The target is a polyhydroxyalkanoic acid system protein from the Parcubacteria group.

Target sequence: MHFKVPHKTTKTEAKQKVKDSIEQARPHLQGQVEINKEEWQGDTFHFDVNLQGKNVTGTLEVTEMDIILNAKLPLMWRLFEGRIEKEIAKQVASLT

Starting nanobody, numbered sequentially along the chain: DVQLVESGGGLVNPGGSLRLSCAASGRDVRKYPMGWFRQAPGKEREFVVAISPDGNTVDAVSLEGRFTISRDNAKNTVYLQINSLRPEDTAVYYCASFELVYNKKRGAFSLQVYWGQGTLVTVSS

In silico complex, binder last:
């Protein structure tokens, strides 16, 4: 899964809002997702999580104009990539 | 209610081809992922191939592309084309529809699978 959407703000604001969104979501994930790795390396967030016994790995990069998501989804979850992308675009649009 | 009815199973010779059909009702095949599984005698049900609502396909790597899914949106029907049939392909083939369901009480998403009754494919000798 590779997904790119404009954030229509500055890189600094977008990065901070992504960080805030991750922290806001964290309590809702504790019963569903086990986090093996999460780490910012510059403007790129690296994650490795276990969702219902399946690994999800990837990166979220914040650039001057865009949020770029690359994720390796479990086989059955790839069937829902279109829905996931639509929801992410909707969430990013609400940042403006 | 969701109903999936498979047809097209039967006895075929090795090296042959077969097309299975899955007529859906109570659900639009364009709006939900659709797929095929199979269960050989004495084995667990295994994934074969699926198609997402946007038309992307996912298949089991071990099947080497011999299995192709397609859909006819006007007929609300999904097909499985099986080529180069082998005796190990003998199984009951099941049509499936997938739905991602959020259970608010458990705070978790789960994958709901709706199954057809199955159609038997037998590859001789």
């Amino acid at each position: 899964m590779h997904f790119k959407v404009p954030h229509k703000t500055t890189k600094t604001e977008a990065k901070q809002k992504v960080k805030d969104s991750i922290e806001q979501a964290r309590p809702h994930l504790q019963g569903q997702v086990e986090i093996n790795k999460e780490e910012w390396q510059g403007d790129t967030f690296h994650f490795d999580v276990n969702l219902q016994g399946k690994n999800v790995t990837g990166t979220l990069e914040v650039t001057e104009m865009d949020i770029i998501l690359n994720a390796k989804l479990p086989l059955m979850w790839r069937l829902f990539e279109g829905r996931i992308e639509k929801e992410i675009a909707k969430q990013v649009a609400s940042l403006t | 209610d969701v109903q999936l009815v498979e047809s097209g199973g039967g006895l075929v010779n090795p090296g042959g081809s077969l097309r299975l059909s899955c007529a859906a009702s109570g659900r639009d095949v364009r709006k939900y992922p659709m797929g095929w599984f199979r269960q050989a005698p004495g084995k667990e049900r295994e994934f074969v191939v699926a198609i997402s609502p946007d038309g992307n396909t996912v298949d089991a790597v071990s099947l080497e592309g011999r299995f192709t899914i397609s859909r006819d949106n006007a007929k609300n029907t999904v097909y499985l084309q099986i080529n180069s049939l082998r005796p190990e392909d003998t199984a009951v083939y099941y049509c499936a529809s997938f739905e991602l369901v959020y259970n608010k009480k458990r705070g978790a998403f789960s994958l709901q699978v709706y199954w057809g009754q199955g159609t038997l494919v037998t590859v001789s000798s």

All structures and binding effects described here are model predictions, and experiments might show otherwise.

Introduced together in the first round, binder substitutions Glu99 to Phe and Phe109 to Asn are predicted to be neutral for binding. Both lie in CDR3. Position 99 only grazes target Phe80 with either side chain. Position 109 keeps its hydrogen bond to target Gln52, probably because that bond uses the binder's backbone. The starting design is retained.

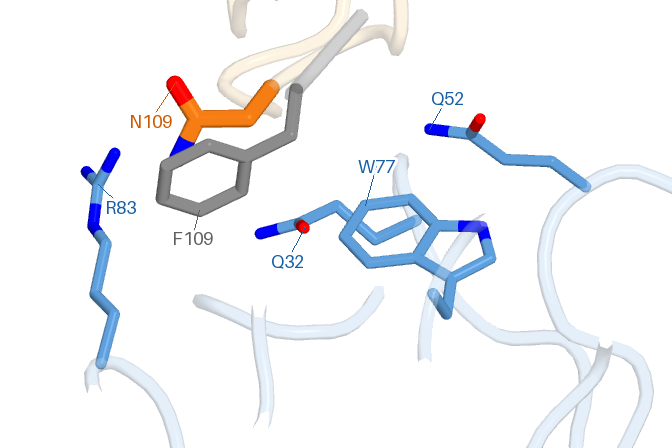
Phe109 to Asn near target Gln32, Gln52, Trp77 and Arg83, with the old side chain gray, the new one orange and target residues blue. In every panel, a dashed line is a polar contact in that particular model; the text goes by what most predictions agree on, which may be fewer bonds.

In the second round, Pro33 to Leu, Pro53 to Asn and Glu99 to Tyr reduce predicted affinity and are dropped. Binder Pro33, in CDR1, rests against Leu79 and Phe80 in a helical part of the target, whereas the other two positions are peripheral. The variant cannot be placed reliably on the target. Leucine may crowd this hydrophobic contact, but the three effects cannot be separated.

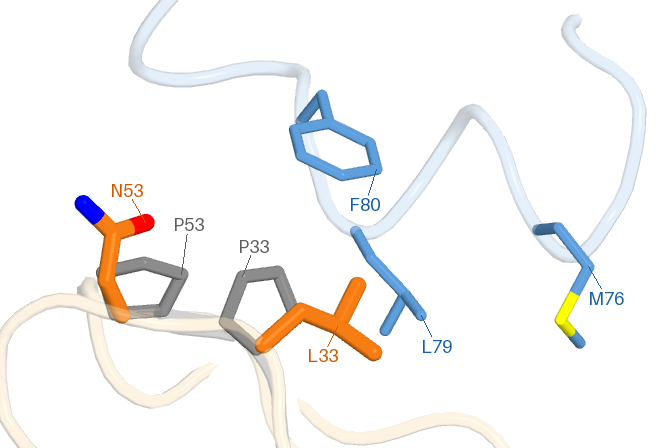
Pro33 to Leu and Pro53 to Asn, overlaid on the earlier pose, with target Met76, Leu79 and Phe80.

With Ser52 to Gly and Gly107 to Ile, computed affinity declines relative to the starting design, which stays in place. Glycine removes a CDR2 side chain that lies against target Leu79. Isoleucine adds bulk and restricts the backbone where CDR3 brushes target His28 and Gln32. Either could be responsible, and no dependable pose emerges to distinguish them.

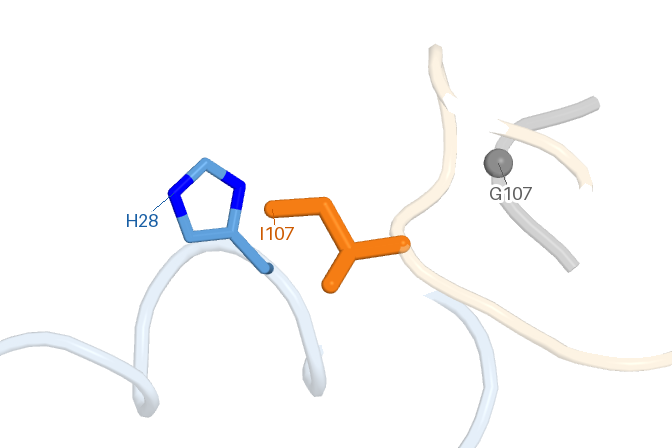
Gly107 to Ile, overlaid on the earlier pose, with target His28.

For the variant combining Pro33 to Leu with Ala50 to Phe, predicted affinity is far lower, and it is discarded. Both original side chains are small and contact target Leu79, with Pro33 also reaching target Phe80. The new binding mode is uncertain, but two larger side chains plausibly overfill the space around Leu79.

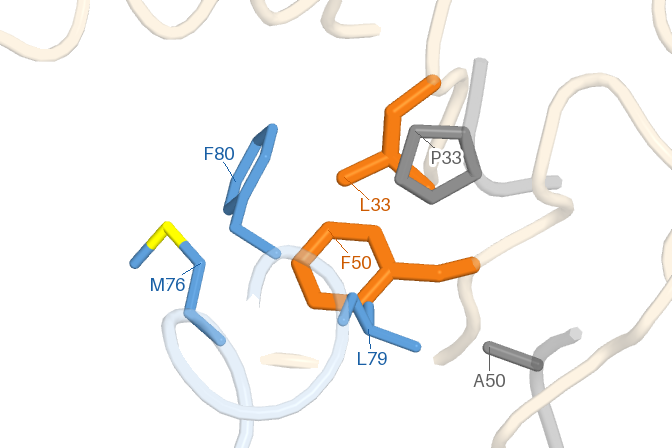
Pro33 to Leu and Ala50 to Phe, with target Met76, Leu79 and Phe80.

Introduced in the fifth round, Pro33 to Val, Ser52 to Asn and Arg106 to Ser are a predicted improvement for binding. The compact Val33 preserves the packing on target Leu79 and Phe80. Asn52 still lies against Leu79 and adds a hydrogen bond to its backbone. In CDR3, Ser106 meets target His28, where arginine had no consistent partner.

The pose also shifts. Binder Leu100 gains contact with target Arg83, and binder Tyr102 with target Glu87 and Gln91, while Ala50 loosens from Leu79 and Phe109 loses its backbone bond to target Gln52. No single substitution can be credited, and all three carry forward in the best design so far.

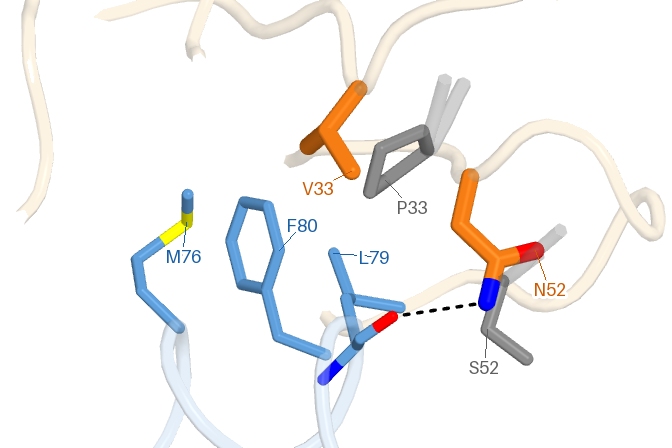
Pro33 to Val and Ser52 to Asn, with target Met76, Leu79 and Phe80.

The Asn56 to Arg substitution is neutral with respect to predicted affinity and is not kept. In CDR2, asparagine only skims target Leu79. Arginine packs against it, hydrogen-bonds to the backbone of target Arg78 and forms a salt bridge with target Glu81. The cost of immobilizing and desolvating a long, charged side chain may cancel these gains.

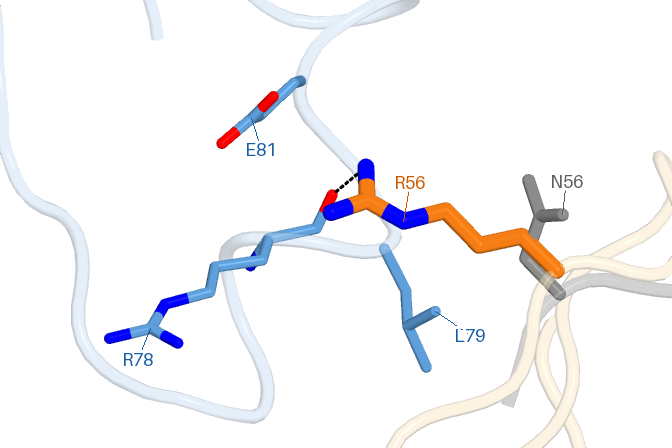
Asn56 to Arg, with target Arg78, Leu79 and Glu81.

With Ala50 to Gln, Ser106 to Asp and Leu111 to Asn, computed affinity falls far below that of the best design so far, and the set is dropped. No reliable pose is found. Binder Leu111 had covered target Trp77 and Phe80, aromatic rings that a polar amide suits poorly. However, the larger glutamine near target Met76 and Leu79, or the new charge beside target His28, could also contribute.

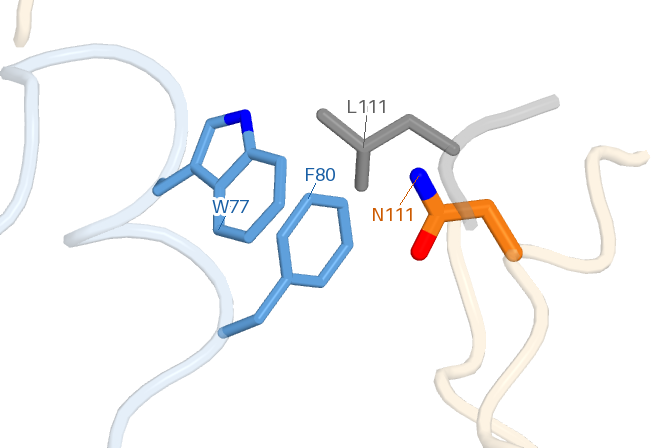
Leu111 to Asn, with target Trp77 and Phe80.

For Ser106 to Gln, predicted affinity is similar to that of the best design so far. Glutamine maintains the contact with target His28, although binder Phe109 loses its packing on target Trp77. The position appears to tolerate a longer polar side chain without benefit, and serine stays.

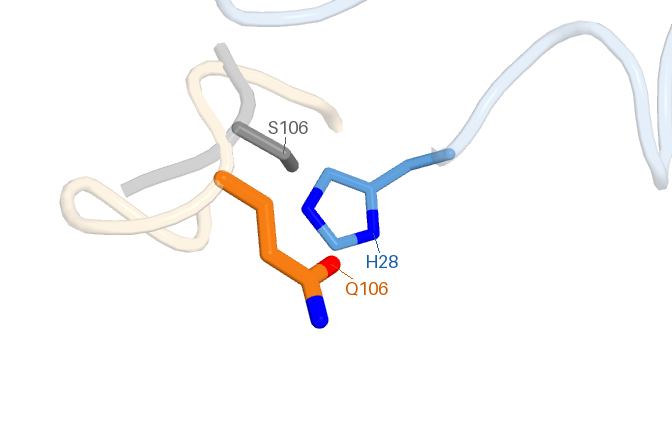
Ser106 to Gln, with target His28.

Introduced in the ninth round, Thr57 to Leu and Tyr102 to Ser make a neutral change for predicted binding, and neither is retained. Position 57 remains at the fringe of target Leu79. Serine gives up the ring's packing on target Glu87 and Gln91, keeping only a faint contact with Glu87. Elsewhere, binder Lys105 settles against target His28 and the Leu111 backbone bonds to target Gln52, which may compensate.

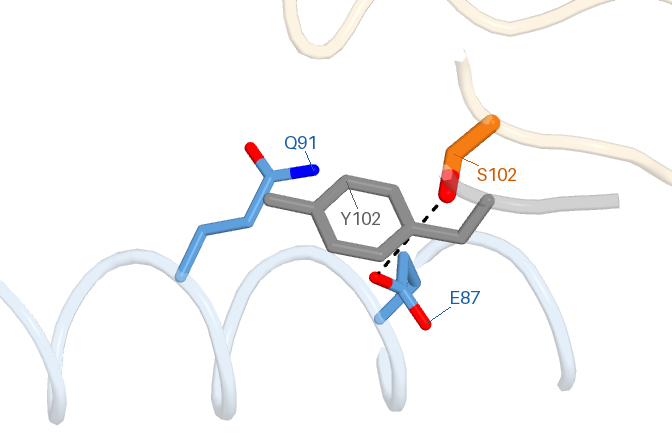
Tyr102 to Ser, with target Glu87 and Gln91.

The Asp54 to Ala and Lys105 to Arg substitutions leave predicted affinity about the same and are set aside. Position 54, in CDR2, has no lasting target contact in either form. Arg105 keeps the positive charge but replaces a backbone hydrogen bond to target Gln24 with a glancing contact, suggesting that this bond matters little.

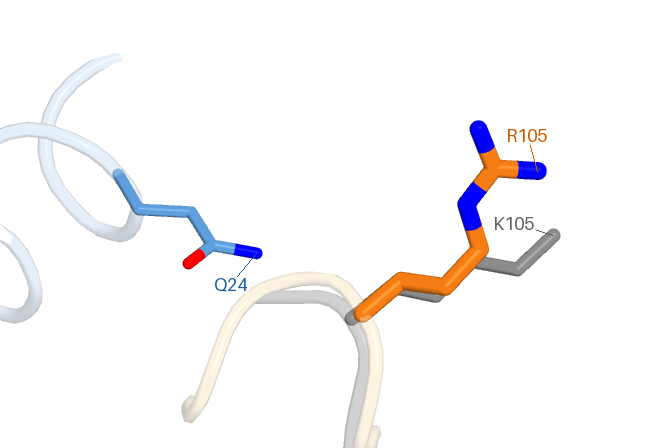
Lys105 to Arg, with target Gln24.

With Ile51 to Val, Asn52 to Ser and Leu111 to Tyr, computed affinity declines, so the best design so far stands. Position 51 stays marginal, and Tyr111 contacts target Trp77 and Phe80 as leucine did. Restoring serine at binder position 52 keeps the packing on target Leu79 but removes the hydrogen bond to its backbone. That loss is a plausible cause, though the bulkier tyrosine may share responsibility.

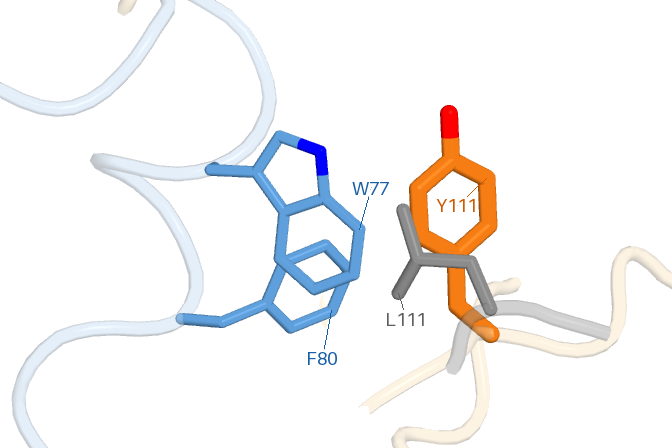
Leu111 to Tyr, with target Trp77 and Phe80.

For the variant carrying Val33 to Ile, Val58 to Met and Ser106 to Leu, predicted affinity is much lower, and none is kept. Binder Val33 had fitted against target Leu79 and Phe80, Val58 in CDR2 against target Leu75 and Leu79, and Ser106 against target His28. Each replacement is larger, so crowding is a reasonable inference, but the pose is too uncertain to locate a clash.

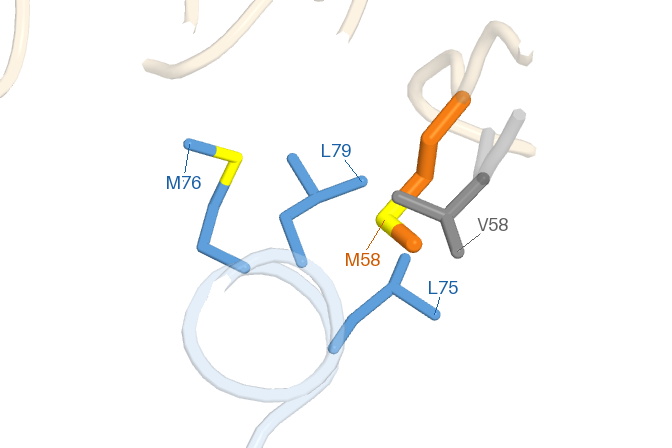
Val58 to Met, with target Leu75, Met76 and Leu79.

Introduced alone, Val101 to Leu is a predicted improvement for binding and joins the best design so far. Neither side chain holds a contact with the target, yet other CDR3 residues gain interactions. Binder Lys105 packs against target His28, Ser106 hydrogen-bonds to target Gln32, and the Leu111 backbone bonds to target Gln52. Leucine probably acts indirectly, by favoring a loop shape that presents these residues better.

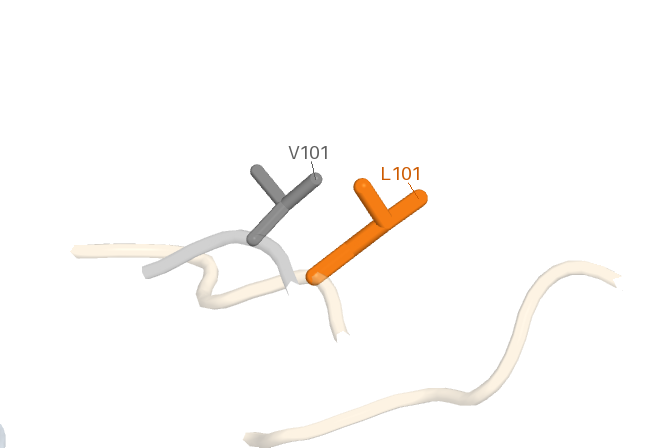
Val101 to Leu, with no target residue close enough to be drawn.

The Ser106 to Pro substitution reduces predicted affinity and is dropped. Proline lacks the hydroxyl and constrains the backbone. It leaves target His28 and Gln32 for target Ser21 and Ala25, while binder Ala108 takes up His28 and the Phe109 backbone bonds to Gln32. The rearrangement apparently costs more than it returns, since binder Tyr102 loses target Gln91 and Phe109 loses target Trp77 and Ile84.

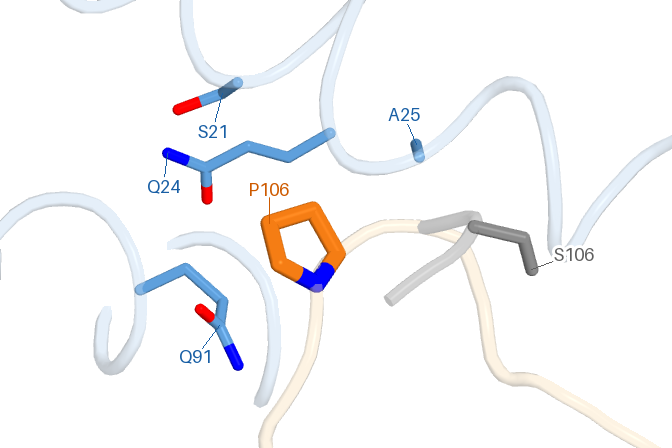
Ser106 to Pro, with the earlier binder overlaid on the new pose, near target Ser21, Gln24, Ala25 and Gln91.

With Ile51 to Met, computed affinity is on par with the best design so far. Both hydrophobic side chains make only slight contact with target Leu79, so the exchange does little at the interface. Isoleucine is retained.

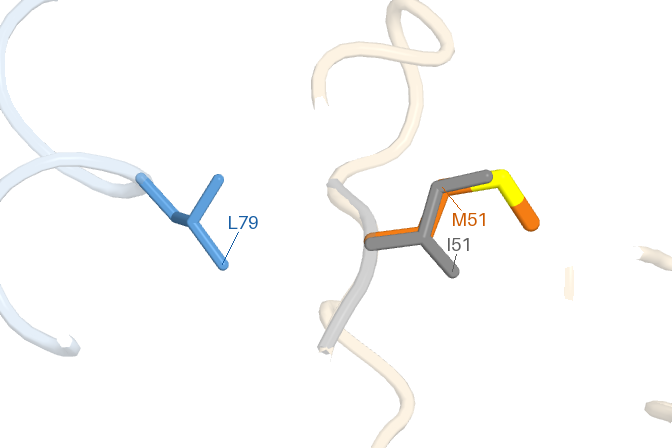
Ile51 to Met, with target Leu79.

For the variant with Ile51 to Glu and Ser106 to Asn, predicted affinity is lower, and the pair is not carried forward. Asn106 stays against target His28 but lacks serine's hydrogen bond to target Gln32. The Lys105 contact with His28 and the Leu111 bond to target Gln52 also disappear. Glu51 remains marginal to the interface, but its charge could disturb a position that usually faces the nanobody's core, so either substitution may be responsible.

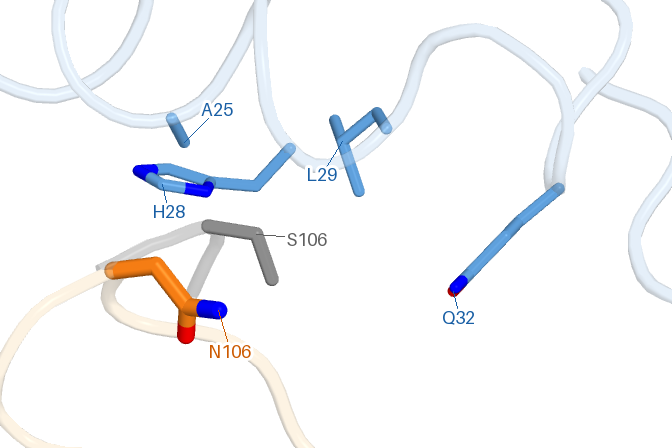
Ser106 to Asn, with target Ala25, His28, Leu29 and Gln32.

Introduced together, Glu99 to Lys and Tyr102 to Phe are a predicted improvement for binding, and both are kept. Phe102 packs against target Glu87 and Gln91 as tyrosine did, suggesting that the hydroxyl is dispensable. Position 99 reverses its charge but has no stable target contact before or after. The contacts do not explain the gain or assign it to either substitution.

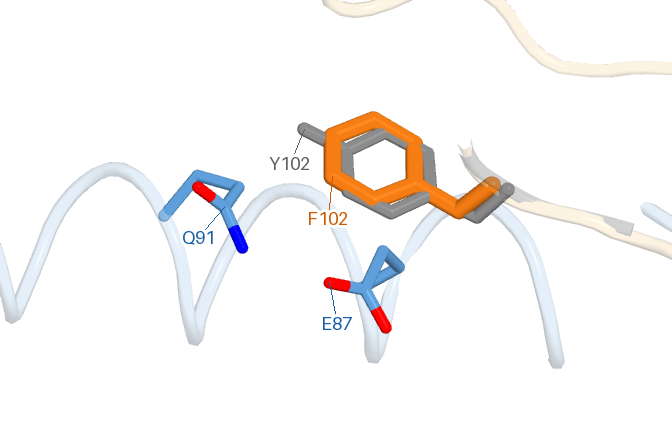
Tyr102 to Phe, with target Glu87 and Gln91.

This variant is the best design overall. It carries Pro33 to Val, Ser52 to Asn, Glu99 to Lys, Val101 to Leu, Tyr102 to Phe and Arg106 to Ser. It is predicted to bind far better than the starting nanobody, with moderate confidence in the modelled interface.

Final sequence: DVQLVESGGGLVNPGGSLRLSCAASGRDVRKYVMGWFRQAPGKEREFVVAINPDGNTVDAVSLEGRFTISRDNAKNTVYLQINSLRPEDTAVYYCASFKLLFNKKSGAFSLQVYWGQGTLVTVSS

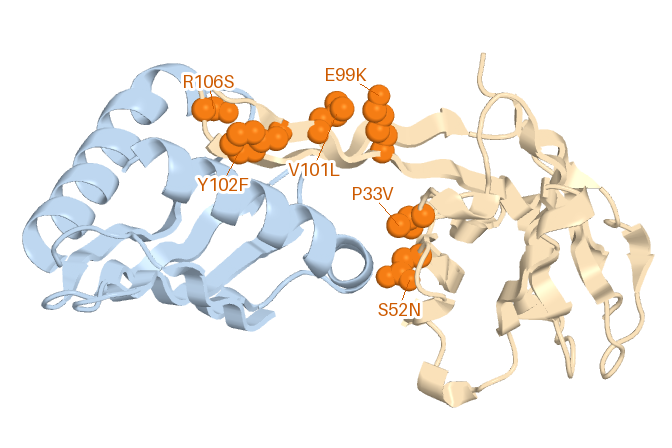
The final complex, with the target pale blue, the binder pale orange and side chains that differ from the start shown as orange spheres.

The predictions favor a binder that closely covers the target's hydrophobic helical patch of Leu75, Met76, Trp77, Leu79 and Phe80. Compact side chains suit binder positions 33, 50 and 58, here valine, alanine and valine, with Asn52 supplying a hydrogen bond to the target Leu79 backbone. Larger nonpolar residues complete the cover: framework Phe37 and Phe47 against target Met76, and CDR3 Phe98, Leu100, Phe109 and Leu111 across Trp77 and Phe80. Binder Phe109 and Phe102 extend the contact along the helix from target Ile84 to Gln91.

Beside target His28 and Gln32, the predictions favor a small hydrogen-bonding residue at binder position 106, with Lys105 alongside. Leucine is preferred to valine at position 101, apparently through the shape of CDR3, and Lys99 is favored in combination with Phe102.

The predictions argue against proline at binder position 106, and show no benefit from a salt bridge between position 56 and target Glu81. Less certainly, because these changes appear only in combinations, they argue against added bulk at binder positions 33, 50 and 58, loss of Asn52, a charge at position 51, and asparagine or tyrosine in place of Leu111.